# Mutations in a nanobody against bacterial L-rhamnose mutarotase

The target was bacterial L-rhamnose mutarotase: MQRFMLMLDLKNESKLIQTYENYHQNIPAEIAESIRASGIESMEIYRFENRLVMEIVAHDHFDFEEKSKLDASNEKVQAWEQLMSQFQQVIPGTPEGVKWVLTKQIFKL

The starting nanobody, numbered sequentially along the chain rather than by an antibody scheme, was: QLQLVESGGGLVQAGGSMRLSCAASGSIEGSLVGWHRQAPGKQRELVAAINKFFEVIDDSVKGRFTISRDNTKNTVYLQMNSLKVEDTAVYYCARSELILGRLKWYWGQGTQVTVSS

This is the structural model for those sequences.
Amino acid sequence: MQRFMLMLDLKNESKLIQTYENYHQNIPAEIAESIRASGIESMEIYRFENRLVMEIVAHDHFDFEEKSKLDASNEKVQAWEQLMSQFQQVIPGTPEGVKWVLTKQIFKL
Amino acid sequence: QLQLVESGGGLVQAGGSMRLSCAASGSIEGSLVGWHRQAPGKQRELVAAINKFFEVIDDSVKGRFTISRDNTKNTVYLQMNSLKVEDTAVYYCARSELILGRLKWYWGQGTQVTVSS
Repeated sequence: MQRFMLMLDLKNESKLIQTYENYHQNIPAEIAESIRASGIESMEIYRFENRLVMEIVAHDHFDFEEKSKLDASNEKVQAWEQLMSQFQQVIPGTPEGVKWVLTKQIFKL
Repeated sequence: QLQLVESGGGLVQAGGSMRLSCAASGSIEGSLVGWHRQAPGKQRELVAAINKFFEVIDDSVKGRFTISRDNTKNTVYLQMNSLKVEDTAVYYCARSELILGRLKWYWGQGTQVTVSS
């Protein structure tokens, strides 16, 4: 199993934050199926202020580049990403072409 | 150069109805399109948006406003019913596009909606 921690901001407006959270209470089945099909076993998103942290647990063969290819060819995933992007804000320093920035583990007890 | 042209705004009495239209100069089929509004002294806020598979409608207008689109006319519509004075704002047509994982926004010039009591 592989474990990843990623970060993204929301636009810092309480109404937009609430709408984003509401959408994640019951995500469309096709979006959930696409995530599982890419080799992700669990995905959890946490918020503090406008900052999001996402934890992904995935199979050993999971690859972000392969997921990106699958997402690019899935019209419904693309439409979902368009919708979500209205609420999201890229963290300063995020590389071009990246939205959810991968974090570095600096400590494990 | 993509252009967005709003129409249908104006003055309406509270409780009335109005339909806004936004015609795009190119295809909207792969796009998220919709409406934002800005009341005097307030920030622009999302009202409703739609793409091929999903829509979002702000909670304050849910049940009163409906968004729809016609891909053959490259046009998005906002049907506004049971209008309230607090719906008074400039309404902007908006189109968003993901380019290399980043949003690029295209805005119309805006149309005034004034709801009188």

All structures here were predicted, and every binding outcome was computed from them rather than measured.

## Step 1: N51I/K52R/L98N

In the starting design, which served as the first baseline, binder N51 in CDR2 hydrogen-bonded to target Q82 and the backbone of A79. Its neighbour K52 formed a salt bridge with target E75, and L98 in CDR3 lay against target E81 and Q82.

Predicted affinity fell sharply, and the mutations were dropped. The nanobody could not be placed reliably on the target, so new contacts were unknown. Isoleucine cannot make asparagine's side-chain hydrogen bonds, but any of the three mutations could have contributed.

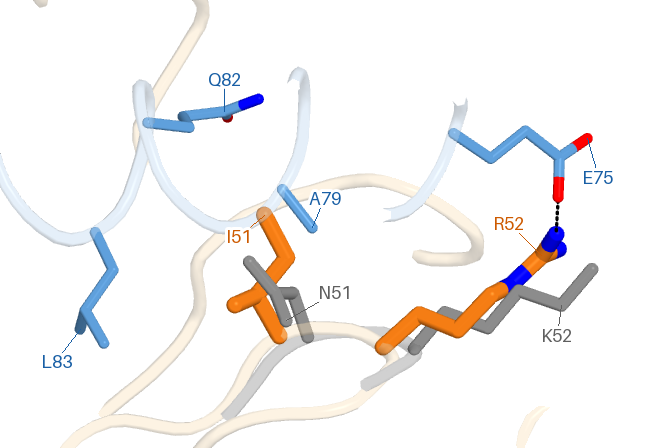
Binder N51I/K52R near target E75, A79, Q82 and L83, with old side chains in gray, new ones in orange and target residues in blue. The close-ups each come from a single predicted structure, whose polar contacts are dashed; the discussion ignores those that don't recur across predictions.

## Step 2: F54E

The ring of binder F54 in CDR2 sat among target P28, I31, K76, A79, W80 and L83. Replacing it with glutamate was predicted to diminish binding greatly, and F54 stayed.

No dependable model of the complex emerged. The surroundings were largely hydrophobic, so the mutation probably both removed favourable packing and placed a charge where water could not easily solvate it.

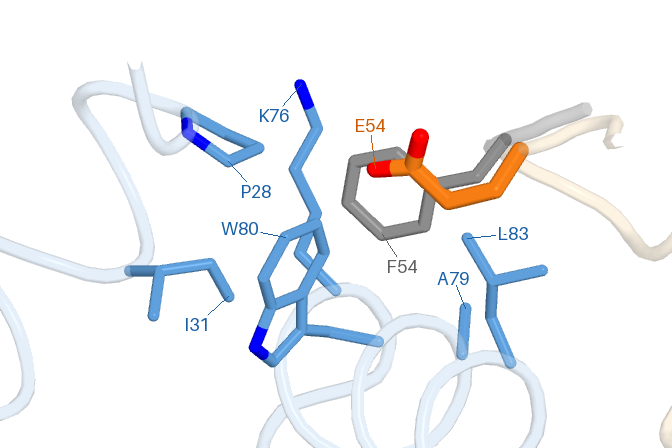
Binder F54E among target P28, I31, K76, A79, W80 and L83.

## Step 3: W105K

Binder W105 in CDR3 rested against target Q86. With lysine in its place, predicted affinity rose, and W105K entered the baseline.

K105 hydrogen-bonded to target Q86, and binder S96 gained a hydrogen bond to the same residue. The glutamine's amide seemed better served by polar partners than by an indole ring. That apparently outweighed the like charge of nearby target K11 and the loss of contact between binder L32 and target L83.

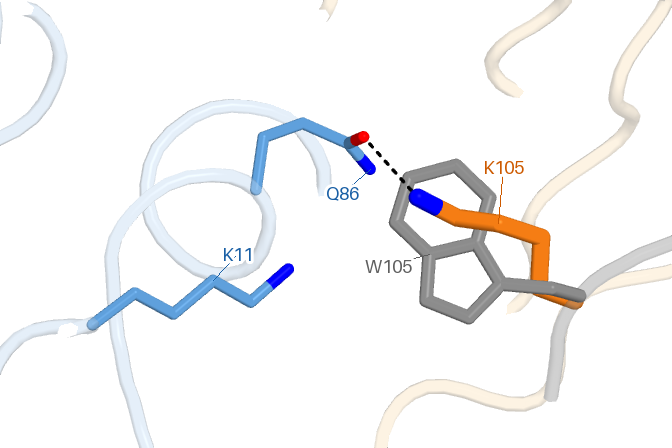
Binder W105K beside target K11 and Q86.

## Step 4: E55I

Binder E55 in CDR2 used its backbone to hydrogen-bond to target Y23. Isoleucine left predicted affinity essentially unchanged and was not adopted.

I55 made the same bond. A main-chain interaction can survive a change of side chain, which probably explained the tolerance.

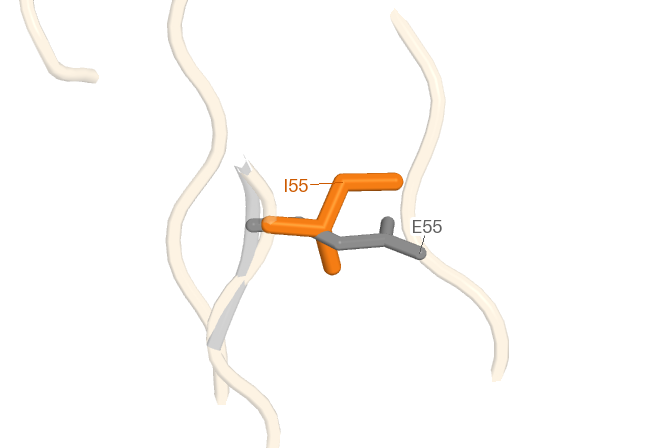
Binder E55I, with no target residue close enough to be drawn.

## Step 5: V56T

Binder V56 in CDR2 lay against target Y23 and L83. Predicted affinity held steady with threonine, and the baseline kept valine.

T56, similar in shape, preserved both contacts and added a hydrogen bond to Y23. That bond may only have repaid the cost of removing water from the hydroxyl group.

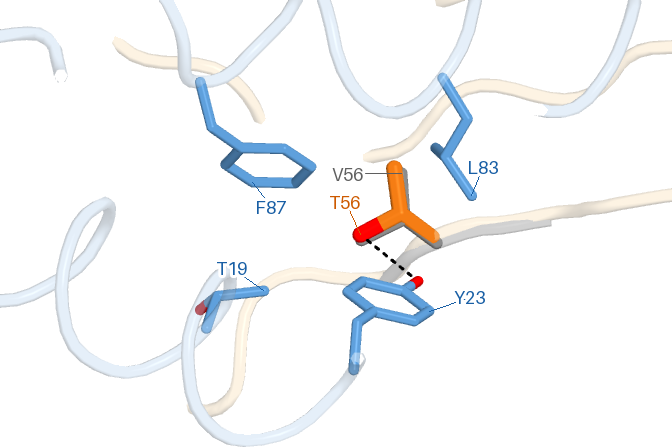
Binder V56T near target T19, Y23, L83 and F87.

## Step 6: D58A/S96H/R102S

Binder D58 in CDR2 formed a salt bridge with target K15. In CDR3, S96 hydrogen-bonded to target Q86, while R102 grazed the target loop at T94, P95 and E96. Together the mutations made little difference to predicted binding, and none was retained.

A58 and S102 had no stable partners, and H96 only brushed target Q82 and Q86. Binder E45 also lost its salt bridge to K15. New contacts, from the backbone of binder L32 to target Q82 and from binder L98 to target Q78, may have compensated, or the lost interactions may have been worth little.

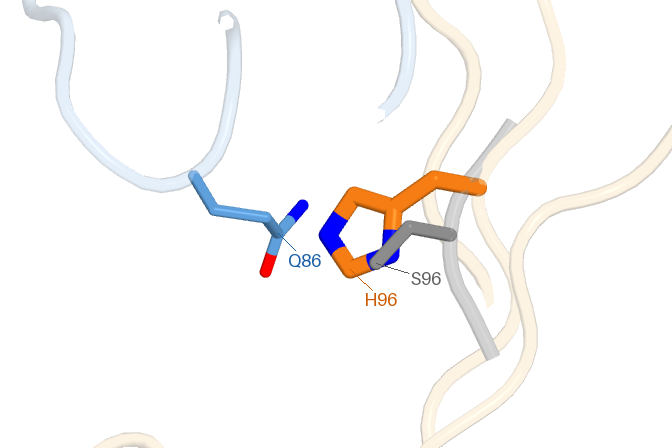
Binder S96H beside target Q86.

## Step 7: G30H

The backbone of binder G30 in CDR1 hydrogen-bonded to target Q82. Histidine was predicted neither to boost nor to diminish binding appreciably, so glycine remained.

The bond persisted with H30, probably because it needed no particular side chain. Binder E29 came close to the like-charged target E75, without an evident net penalty.

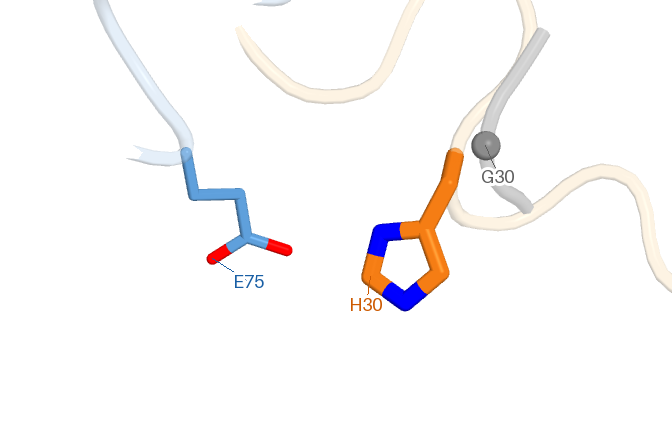
Binder G30H near target E75.

## Step 8: N51I/F53K/F54V

All three positions lay in CDR2. Binder N51 bonded to target A79 and Q82, F53 covered target E75, K76 and A79, and F54 occupied the patch around target W80 and L83. Predicted affinity fell steeply, and the baseline stood.

The binding geometry was too uncertain to read. Shrinking F54 was a plausible cause in light of step 2, but its effect could not be separated from losing the other ring and the asparagine.

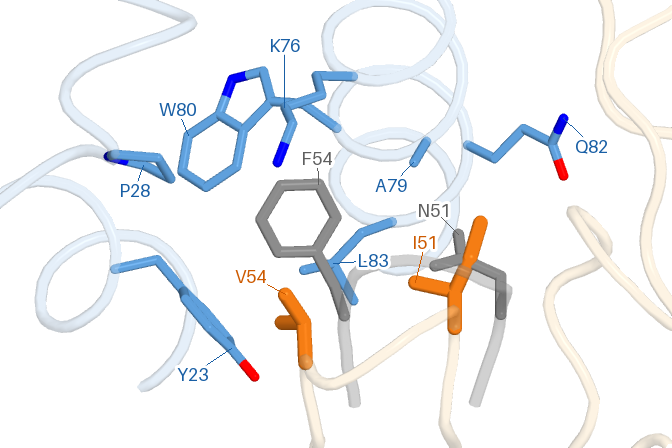
Binder F54V and N51I near target Y23, P28, K76, A79, W80, Q82 and L83.

## Step 9: N51Y

Binder N51, with its hydrogen bonds to target Q82 and the A79 backbone, was now mutated alone. Tyrosine was predicted to diminish binding severely and was rejected.

Y51 touched both residues but bonded to neither. The hydrogen bond from binder G30 to target Q82 and the salt bridge from binder K52 to target E75 also disappeared, and extra packing by binder L32 and L46 did not make up for the losses. The site appeared to favour a compact polar group, with a bulky ring disturbing neighbouring contacts.

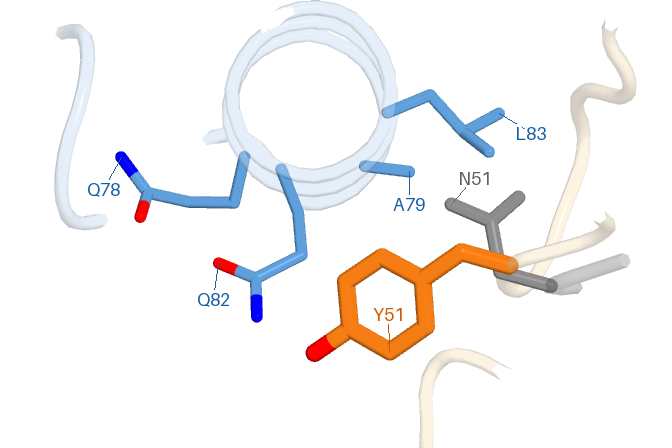
Binder N51Y beside target Q78, A79, Q82 and L83.

## Step 10: F53S

Binder F53 spanned E75, K76 and A79 on a target helix. Serine brought a large fall in predicted affinity, and phenylalanine was kept.

S53 reached only K76. Even charged residues offer nonpolar surface along their carbon chains, and the broad ring probably covered that surface in a way serine could not.

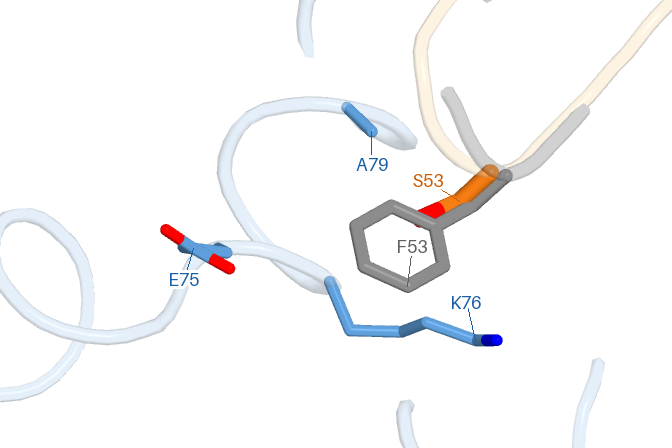
Binder F53S against target E75, K76 and A79.

## Step 11: E55I/V56L/L100R

Binder E55 made its backbone bond to target Y23, V56 touched target Y23 and L83, and L100 in CDR3 skimmed target E96 and G97. The combination was predicted to boost binding, and all three mutations joined W105K in the baseline.

L56 kept valine's contacts and extended to target F87, while R100 formed a salt bridge with target E96. I55 retained only slight contact with Y23. Since E55I alone had been neutral, fuller hydrophobic packing and the new charge pair were the likelier contributors, although neither was tested in isolation.

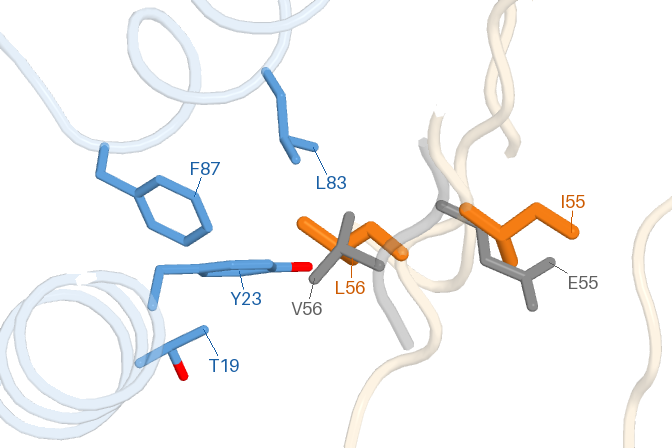
Binder V56L and E55I near target T19, Y23, L83 and F87.

## Step 12: G101N

Binder G101 in CDR3 made only glancing contact with target K99. Predicted affinity rose with asparagine, and the mutation was carried forward.

N101 lay against target G97 and K99 and hydrogen-bonded to the G97 backbone. Loops often leave main-chain groups available, and the short amide seemed well suited to reach one.

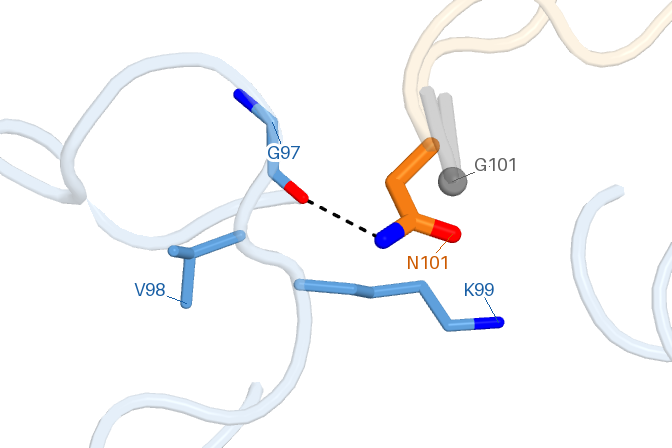
Binder G101N beside target G97, V98 and K99.

## Step 13: L32G

Binder L32 in CDR1 nestled against target Q82 and Q86. Removing its side chain was predicted to diminish binding markedly, so leucine stayed.

G32 made a backbone hydrogen bond to Q82, but the packing was gone. Binder L98 also lost contact with Q82, and binder R102 lost its bond to the backbone of target P95. Leucine probably both filled space against the helix and helped support CDR3.

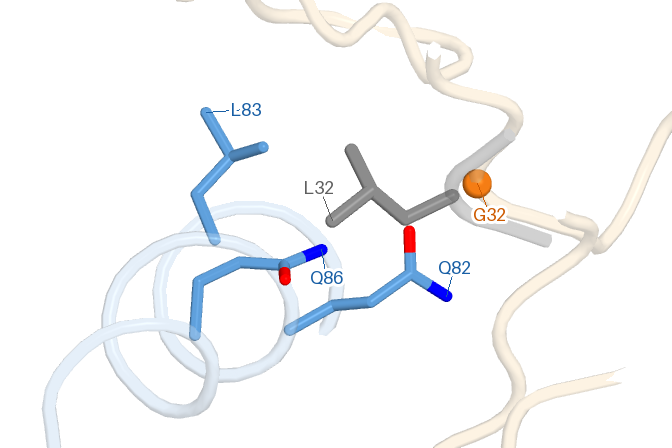
Binder L32G near target Q82, L83 and Q86.

## Step 14: F54L/S96G/R100G

Binder F54 contacted target P28, K76, A79, W80 and L83, while S96 bonded to target Q86 and R100 paired with target E96. Predicted affinity fell, and the mutations were discarded.

L54 held on to W80 and L83 only, and the glycines gave up the hydrogen bond and the salt bridge. Leucine may have filled the hydrophobic site in part, consistent with a milder loss than for F54E, but the cost could not be assigned to one mutation.

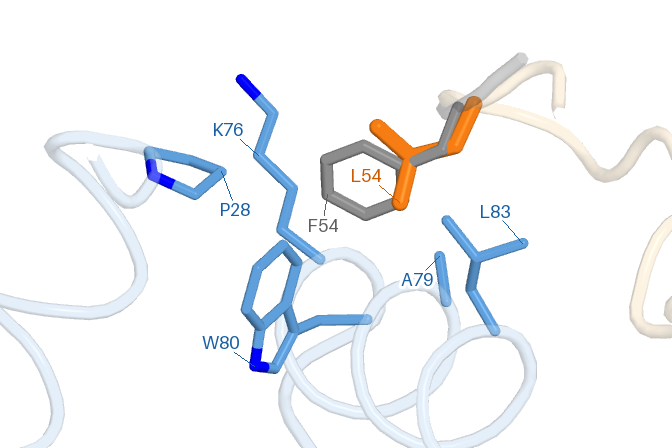
Binder F54L among target P28, K76, A79, W80 and L83.

## Step 15: K52R/F53N/R100L

Binder K52 and R100 formed salt bridges with target E75 and E96, respectively, and F53 lay across target E75, K76 and A79. This set was predicted to diminish binding, leaving the baseline as it was.

R52 preserved its salt bridge. N53 touched K76 and A79 but no longer E75, and L100 met E96 without a complementary charge. Loss of the ring, the E96 salt bridge or both seemed a likelier cause than the conservative K52R.

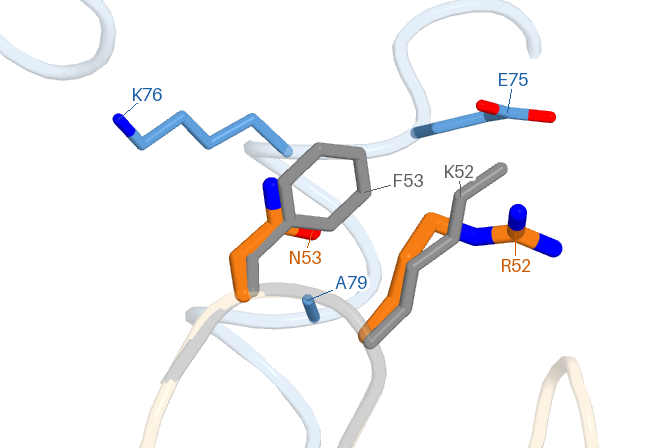
Binder F53N and K52R beside target E75, K76 and A79.

## Step 16: L32I/R100G/R102W

Binder L32 touched target Q82 and Q86, and R100 paired with target E96. In this baseline, binder R102 rested on target V90 and hydrogen-bonded to the backbone at P95 and V98. With the three mutations predicted affinity fell, and they were not kept.

I32 retained leucine's contacts and added target L83. G100 had no lasting contact, and W102 lay against target E96 and G97 without arginine's hydrogen bonds. Binder L103 and K105 also lost interactions with target Q86. Weaker anchoring of CDR3 was a plausible explanation, though the individual effects were unresolved.

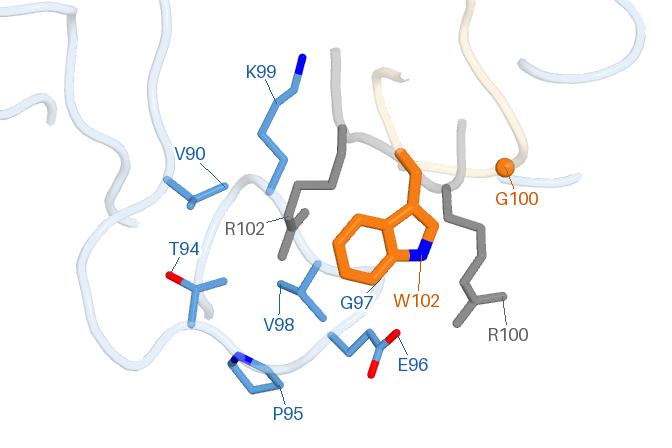
Binder R102W and R100G near target V90 and the loop from T94 to K99.

## The final design: E55I/V56L/L100R/G101N/W105K

The best design was the baseline reached in step 12, with a confidently modelled interface and a predicted affinity far above that of the start.

Its sequence was: QLQLVESGGGLVQAGGSMRLSCAASGSIEGSLVGWHRQAPGKQRELVAAINKFFILIDDSVKGRFTISRDNTKNTVYLQMNSLKVEDTAVYYCARSELIRNRLKKYWGQGTQVTVSS

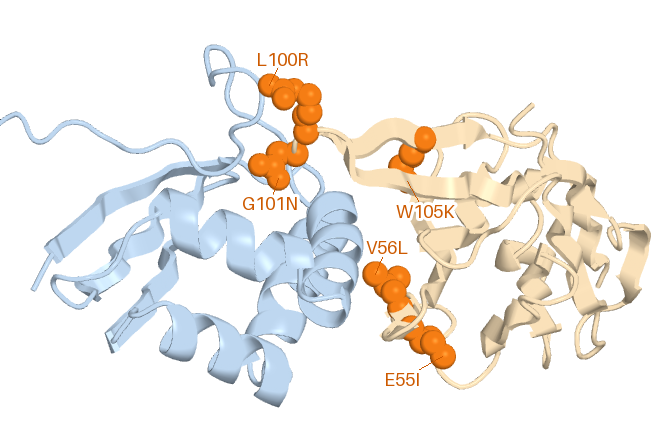
The whole final complex, with the target in pale blue, the binder in pale orange and side chains that differ from the start as orange spheres.

## What the predictions favoured

The interface centred on the target's helical surface from E75 to F87. Against it, the predictions favoured a compact hydrogen-bonding amide at binder position 51, aromatic rings at 53 and 54, and an aliphatic side chain at 32. Single mutations exposed what to avoid: a bulky ring at 51, a small polar group at 53, a negative charge at 54 and removal of the side chain at 32.

Gains in predicted affinity came from around this core. Lysine at binder position 105 offered a hydrogen bond to target Q86, and asparagine at 101 engaged the backbone of target G97. Leucine at 56, reaching target F87, and arginine at 100, pairing with target E96, were favoured as part of a combination. Binder positions 30 and 55, which bonded through their backbones, tolerated the substitutions tried.

Overall, the predictions favoured keeping binder L32, N51, F53 and F54 intact while giving CDR3 polar and positively charged partners for target Q86 and the loop around E96.